Researcher: A glutamate set among greasy side chains stands out at this site on a cyclic nucleotide-binding protein from the Terrabacteria group. The target sequence is: MANLDMFHNDPSLRALKAGEVVFSAGDQGDAMYVVVEGSVDIILPDGTVVATVAPGGIFGEMAIVDGRERSATATAKEASKVAPINTRRFTYLVQNTPFFAIEVMRTMAERLRTMDAKGIGPV

The starting minibinder is: SNNYPKRKLNLYKIILEILKGIKEPKEEIEEVFEELYEEFKKYEEISEEDLKELKEVFEEYLQ

Here is the predicted structure of the unmutated complex.
Amino acid sequence: MANLDMFHNDPSLRALKAGEVVFSAGDQGDAMYVVVEGSVDIILPDGTVVATVAPGGIFGEMAIVDGRERSATATAKEASKVAPINTRRFTYLVQNTPFFAIEVMRTMAERLRTMDAKGIGPV
Amino acid sequence: SNNYPKRKLNLYKIILEILKGIKEPKEEIEEVFEELYEEFKKYEEISEEDLKELKEVFEEYLQ
């Protein structure tokens, strides 16, 4: 919740219409995203919706690790706003706003629990 | 298939490396580390060596 205040007036916010694609499986990407408003579906190539990311949540974080192509498609479920965070910005945020790092780590824990329960692969 | 739990473990190591020398908030990071460590242990893709390395990075962060 507190993290959304820092992004609310972010000049890099992207407004998305319902159904608008943020990135597709197979795309190269160098940014993760924070959902500020609305929600984003994470969809595997087989059509399985593995997550719906709510405000304050993150997606696309694997781009920070290794820059591999996207393993899933991210699509706005409804009118949404997302903040793009490339590797350079990620490093800056972790260094200067350590509570951002805690939110990322908690999201990882939640997704590991969900992935184990559903047997769902990478996002 | 994909070694997704290992990629998440690698992200956590990156975060801890960035956090070295930062004084706050250690207590919350310690709590989340314990949670993540226990979740990683559940995956066969995560070897004993992977867990040992993660713990070493965490201990370096604590210094």

How do they meet?

Modeller: That glutamate, target Glu61, forms a salt bridge with Lys8 in the binder's first helix. The second helix lies along the target from Phe99 to Arg113. All structures and binding changes here are computed predictions, not measurements. The binder residues we discuss are numbered below 50 and the target's above 60. Each trial is compared with the parent sequence, the best design so far.

Researcher: What does p.Lys8Ala do?

Modeller: It is computed to be strongly favorable and becomes the parent sequence. Lys8 bridged to target Glu61 and lay against Met62 and Leu112, whereas alanine touches only Met108. Binder Tyr4 now hydrogen-bonds to Glu61 and reaches Arg111. Lysine probably crowded a largely nonpolar spot, at a cost its salt bridge could not repay.

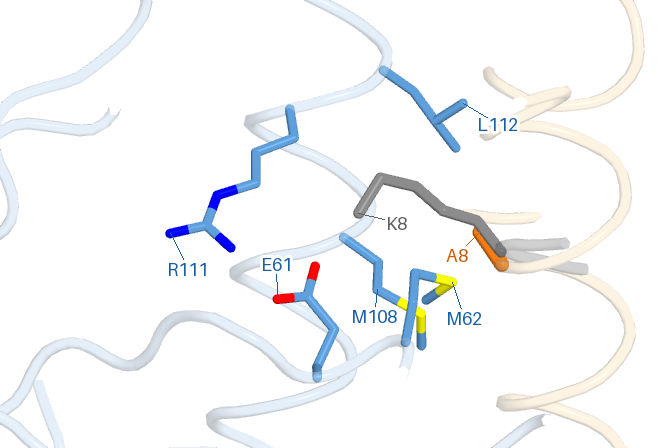
p.Lys8Ala near target Glu61, Met62, Met108 and Leu112, with the old side chain gray, the new one orange and target residues blue. Throughout, dashed lines are the polar contacts of just the one model drawn; only those that persist from model to model count as bonds in the text.

Researcher: And p.Leu11Met with p.Glu28Asp?

Modeller: The computed result is level, so the parent sequence stays. Methionine keeps most of leucine's contacts, including target Ile64, Val65, Phe90 and Met108, suggesting that a flexible hydrophobe can substitute. In the second helix, the shorter Asp28 loses Phe99 but retains Ile102.

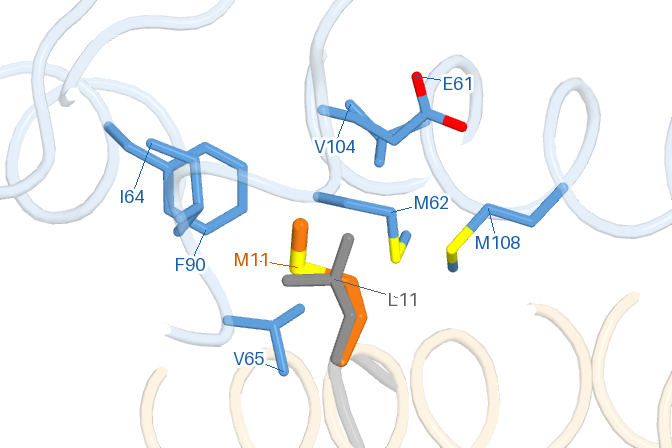
p.Leu11Met among target Ile64, Val65, Phe90 and Met108.

Researcher: What about p.Tyr4Ala, p.Glu28Met and p.Glu35Lys?

Modeller: Together they are computed to be strongly unfavorable and are dropped. Ala4 loses tyrosine's hydrogen bond to target Glu61 and most of its packing. Lys35 forfeits salt bridges to Arg106 and Arg113, placing a positive charge near both, and Met28 loses Phe99. Any of these could contribute.

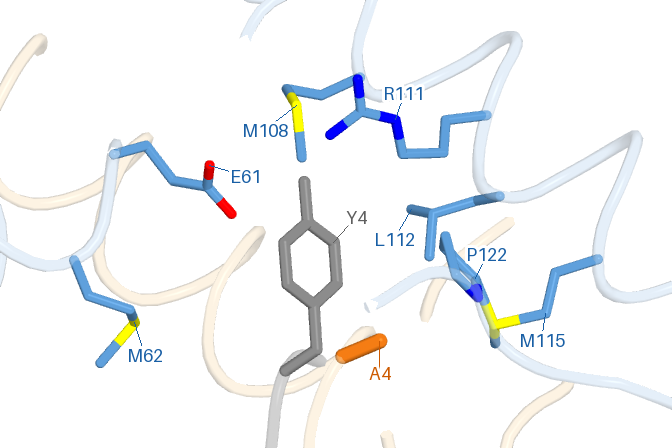
p.Tyr4Ala beside target Glu61, Met62, Arg111, Leu112 and Met115.

Researcher: How do p.Arg7Ile and p.Leu11Ile fare?

Modeller: The pair is computed to be unfavorable and is not kept. Ile7 gives up arginine's salt bridge to target Asp66, while Ile11 no longer reaches Met62, Ile64 or Phe90. Branching close to the backbone may suit this hollow poorly, though the lost bridge could matter as much.

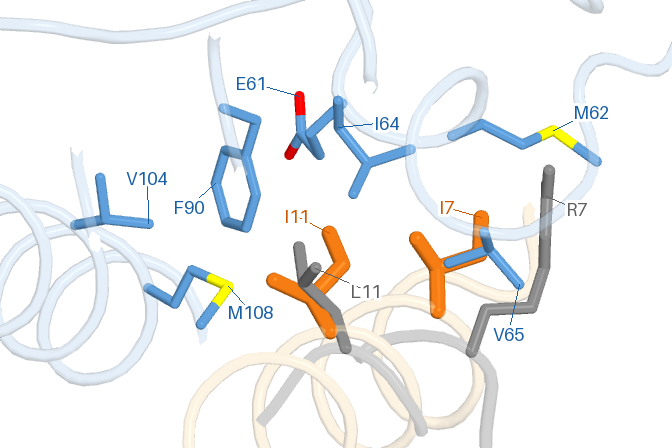
p.Leu11Ile and p.Arg7Ile, shown with target Met62, Ile64, Val65 and Phe90.

Researcher: What happens with p.Ile22Lys and p.Pro25Phe?

Modeller: These are computed to be favorable, and both enter the parent sequence. In the loop between the binder's helices, Lys22 keeps isoleucine's contact with target Gln95 and adds a hydrogen bond to its backbone. Phe25 meets Pro98, Phe99 and Ile102 as proline did, perhaps covering them more fully. The credit cannot be divided.

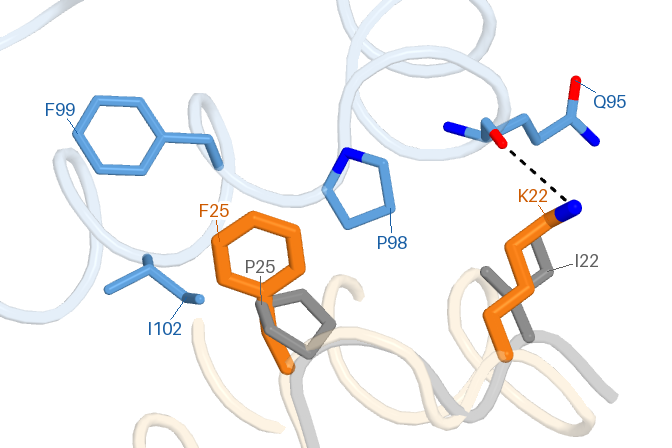
p.Pro25Phe and p.Ile22Lys against target Gln95, Pro98, Phe99 and Ile102.

Researcher: And p.Glu39Lys alone?

Modeller: It is computed to be unfavorable, so Glu39 remains. Glutamate lay against target Leu112 and Arg113. Lysine gains a salt bridge to Asp116 but leaves Leu112. Lost packing and a positive charge beside Arg113 plausibly outweigh the new bridge.

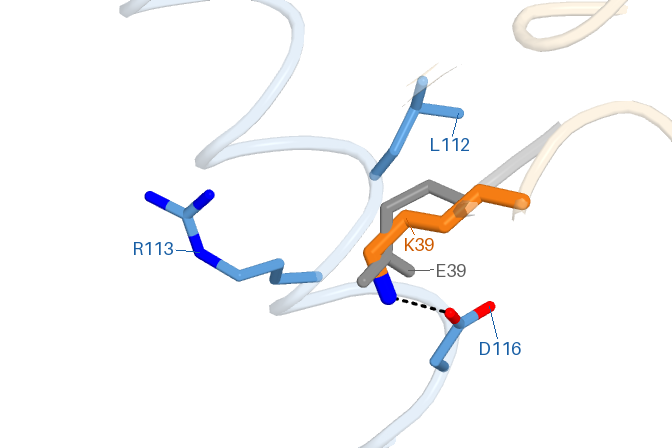
p.Glu39Lys near target Leu112, Arg113 and Asp116.

Researcher: What comes of p.Asn10Met with p.Glu35Leu?

Modeller: No real change is computed, and neither is kept. Met10 rests on target Val65, which asparagine only grazed. Leu35 loses the salt bridge to Arg113 and hardly meets Ala109. Either the effects cancel or both are small.

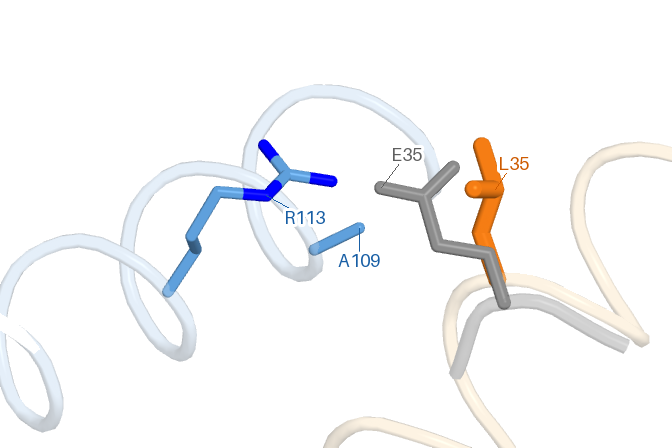
p.Glu35Leu next to target Ala109 and Arg113.

Researcher: Does p.Asn10Glu make a difference?

Modeller: It is computed to be neutral, leaving the parent sequence unchanged. Both side chains merely brush target Val65, so this position seems too peripheral for the added charge to matter.

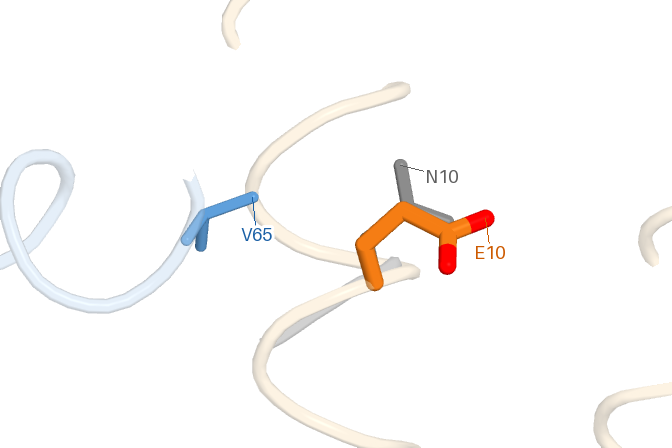
p.Asn10Glu beside target Val65.

Researcher: How about p.Leu11Phe and p.Ile14Leu?

Modeller: The combination is computed to be unfavorable and is discarded. Phe11 retains leucine's partners and adds target Val104, while position 14 stays marginal, skimming Phe90 instead of Val65. The contacts do not explain the loss, though the ring may be too bulky.

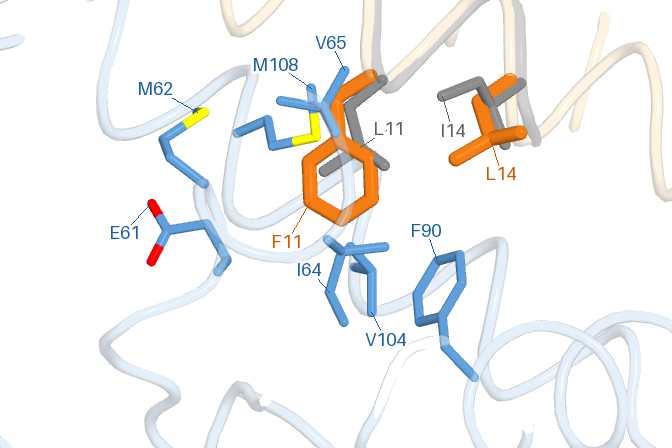
p.Leu11Phe and p.Ile14Leu near target Ile64, Val65, Phe90, Val104 and Met108.

Researcher: And p.Tyr4Trp with p.Leu11Ala?

Modeller: A strongly unfavorable change is computed, so the parent sequence stands. Tryptophan preserves most of tyrosine's packing but lacks its hydrogen bond to target Glu61. Ala11 touches only Val65, probably leaving a gap by Ile64, Phe90 and Met108. Neither loss is isolated.

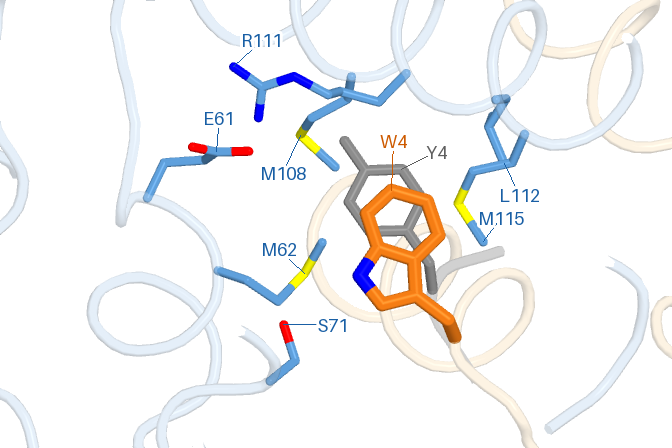
p.Tyr4Trp among target Glu61, Met62, Arg111, Leu112 and Met115.

Researcher: What do p.Ala8Ile and p.Val32Ile give?

Modeller: They are computed to be favorable and make the new parent sequence. Where alanine had only glancing contacts, Ile8 settles against target Met108 and Leu112. Ile32 keeps valine's hold on Met105 and Arg106 and extends to Ile102. Either may help by filling space with nonpolar bulk.

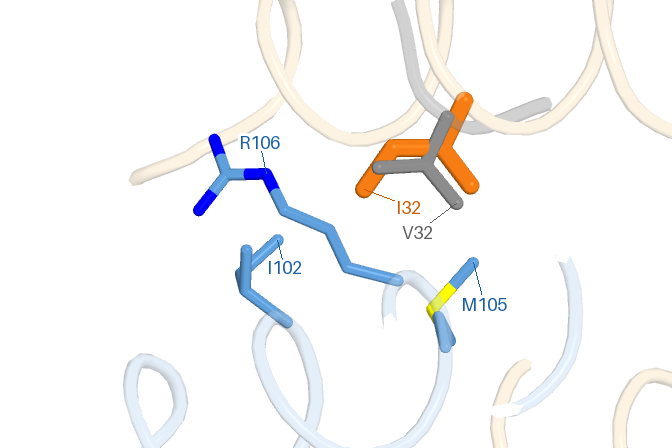
p.Val32Ile against target Ile102, Met105 and Arg106.

Researcher: What of p.Tyr12Leu, p.Glu24Asp and p.Tyr43His?

Modeller: The set is computed to be about even and is not adopted. Leu12 trades a hydrogen bond to the backbone of target Met105 for contact with Met108. Asp24 sits more firmly on Pro98. His43 reproduces tyrosine's packing on Leu112 and Met115 and its bond to the Leu112 backbone, so a smaller ring seems adequate.

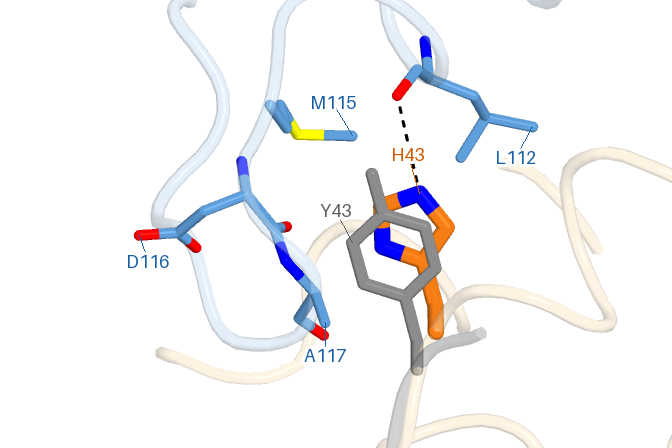
p.Tyr43His beside target Leu112, Met115 and Asp116.

Researcher: And p.Ile8Leu with p.Ile18Gly?

Modeller: That pairing is computed to be unfavorable, and both isoleucines stay. Leu8 still meets target Met108 and Leu112. Gly18 abandons Phe90 and Thr91 and scarcely reaches Val94 or Gln95. Glycine also tends to weaken helices, making it the likelier culprit, though that is an inference.

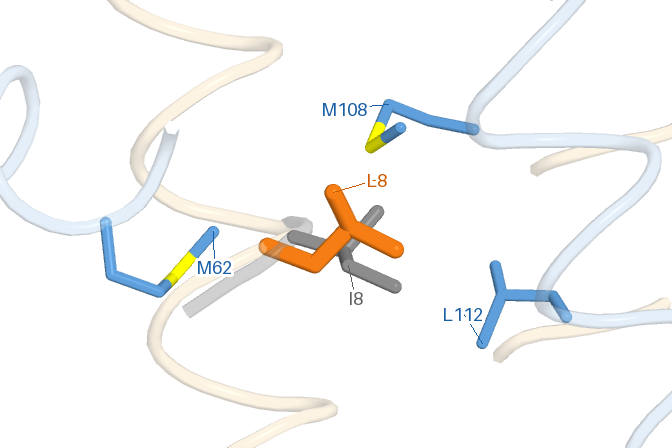
p.Ile8Leu near target Met62, Met108 and Leu112.

Researcher: How do p.Ile8Ala, p.Tyr12Thr and p.Glu39Leu turn out?

Modeller: The three are computed to be favorable and are carried forward. Leu39 keeps target Leu112 and Arg113, adds Ala109, and removes a negative charge near Asp116. Thr12 loses tyrosine's hydrogen bond and only skims Met105 and Met108. Ala8 lets go of Leu112, which binder Tyr4 regains. Leu39 offers the clearest rationale, but the smaller side chains may also ease the fit.

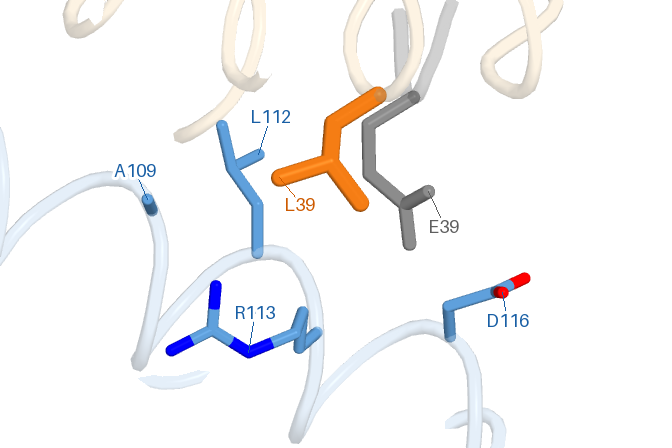
p.Glu39Leu against target Ala109, Leu112, Arg113 and Asp116.

Researcher: What about p.Thr12Leu and p.Ile18Ala?

Modeller: They are computed to make little difference, so the parent sequence holds. Leu12 makes firmer contact with target Met105, while Ala18 keeps only Val94, losing Phe90, Thr91 and Gln95. Unless Leu12 compensates, position 18 needs little bulk, which would point to helix stability in the glycine trial.

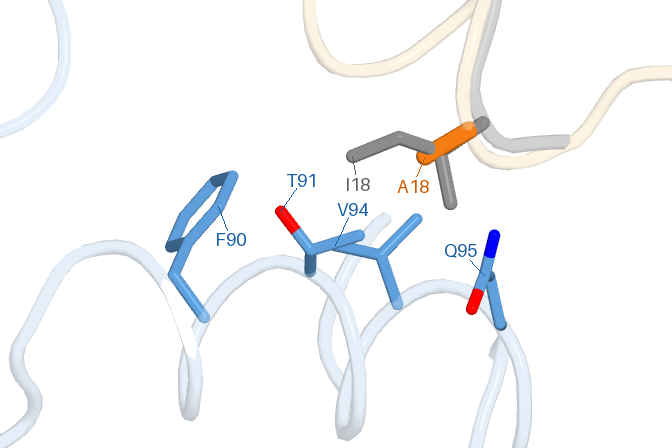
p.Ile18Ala facing target Phe90, Thr91, Val94 and Gln95.

Researcher: And p.Ile18Leu, p.Leu19Met and p.Lys22Gln?

Modeller: The computed outcome is a tie, and none is retained. Leu18 matches isoleucine's contacts, and Met19 adds target Ala101 to Val94 and Pro98. Gln22 shifts to Pro98, giving up the hydrogen bond to Gln95, so that bond appears replaceable or dispensable.

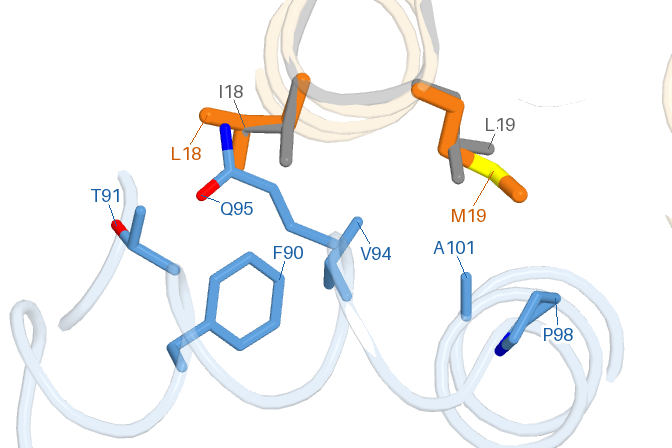
p.Ile18Leu and p.Leu19Met along target Phe90, Val94, Gln95, Pro98 and Ala101.

Researcher: What does p.Ile18Leu do alongside p.Tyr43Phe?

Modeller: This is computed to be neutral, with no change of parent sequence. Leu18 again covers the same patch. Phe43 cannot hydrogen-bond to the backbone of target Leu112 and Asp116 as tyrosine did, yet lies against both and Met115. The ring probably matters more than the hydroxyl.

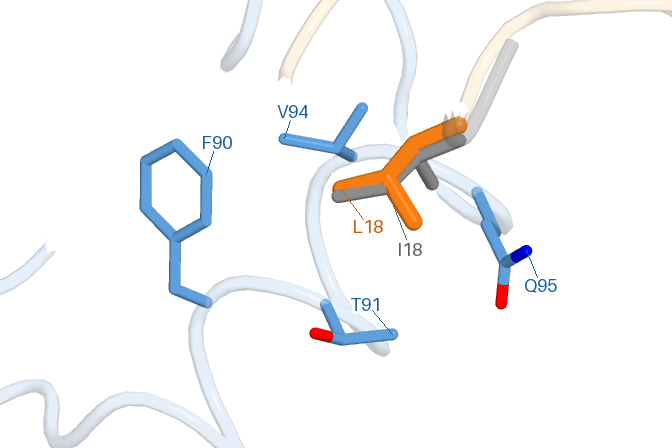
p.Ile18Leu against target Phe90, Thr91, Val94 and Gln95.

Researcher: How do p.Ser1Glu and p.Thr12Trp fare?

Modeller: They are computed to be strongly unfavorable and are left out. At the binder's tip, Glu1 loses serine's faint contact with target Arg68. Trp12 presses on Met105 and Met108, while binder Leu36 loses both and Ala8 loses Met108. Tyrosine and leucine were accommodated here, so the larger tryptophan may displace its neighbors, although it is not tested alone.

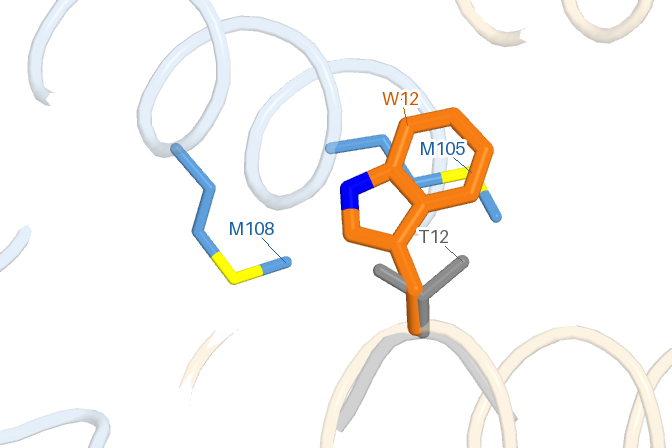
p.Thr12Trp against target Met105 and Met108.

Researcher: Which design is best overall?

Modeller: It carries p.Lys8Ala, p.Tyr12Thr, p.Ile22Lys, p.Pro25Phe, p.Val32Ile and p.Glu39Leu. It is computed to be far more favorable than the start, with a confidently predicted interface. Its sequence is: SNNYPKRALNLTKIILEILKGKKEFKEEIEEIFEELYELFKKYEEISEEDLKELKEVFEEYLQ

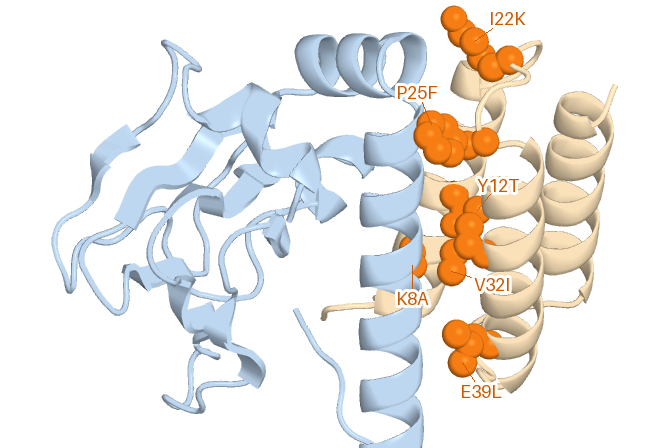
The whole final complex, with the target pale blue, the binder pale orange and side chains that differ from the start as orange spheres.

Researcher: What does this target want from a binder?

Modeller: The predictions favor close nonpolar packing without crowding, though most of the evidence comes from combined edits. In the binder's first helix, they favor Tyr4 bonding to target Glu61, Arg7 pairing with Asp66, alanine or isoleucine at 8, and leucine or methionine at 11 against Ile64, Val65, Phe90 and Met108. Threonine or leucine suits 12, and alanine, leucine or isoleucine suits 18. Farther along, they favor Lys22 by target Gln95, Phe25 on Phe99 and Ile102, Ile32 on Met105, Leu39 on Ala109 and Leu112, and a ring at 43 against Met115.

The clearest thing to avoid is lysine at binder position 8 or 39, where it is predicted to weaken binding despite forming a salt bridge. With less certainty, the predictions also argue against replacing Tyr4, and against alanine, isoleucine or phenylalanine at 11, tryptophan at 12, glycine at 18 and lysine at 35.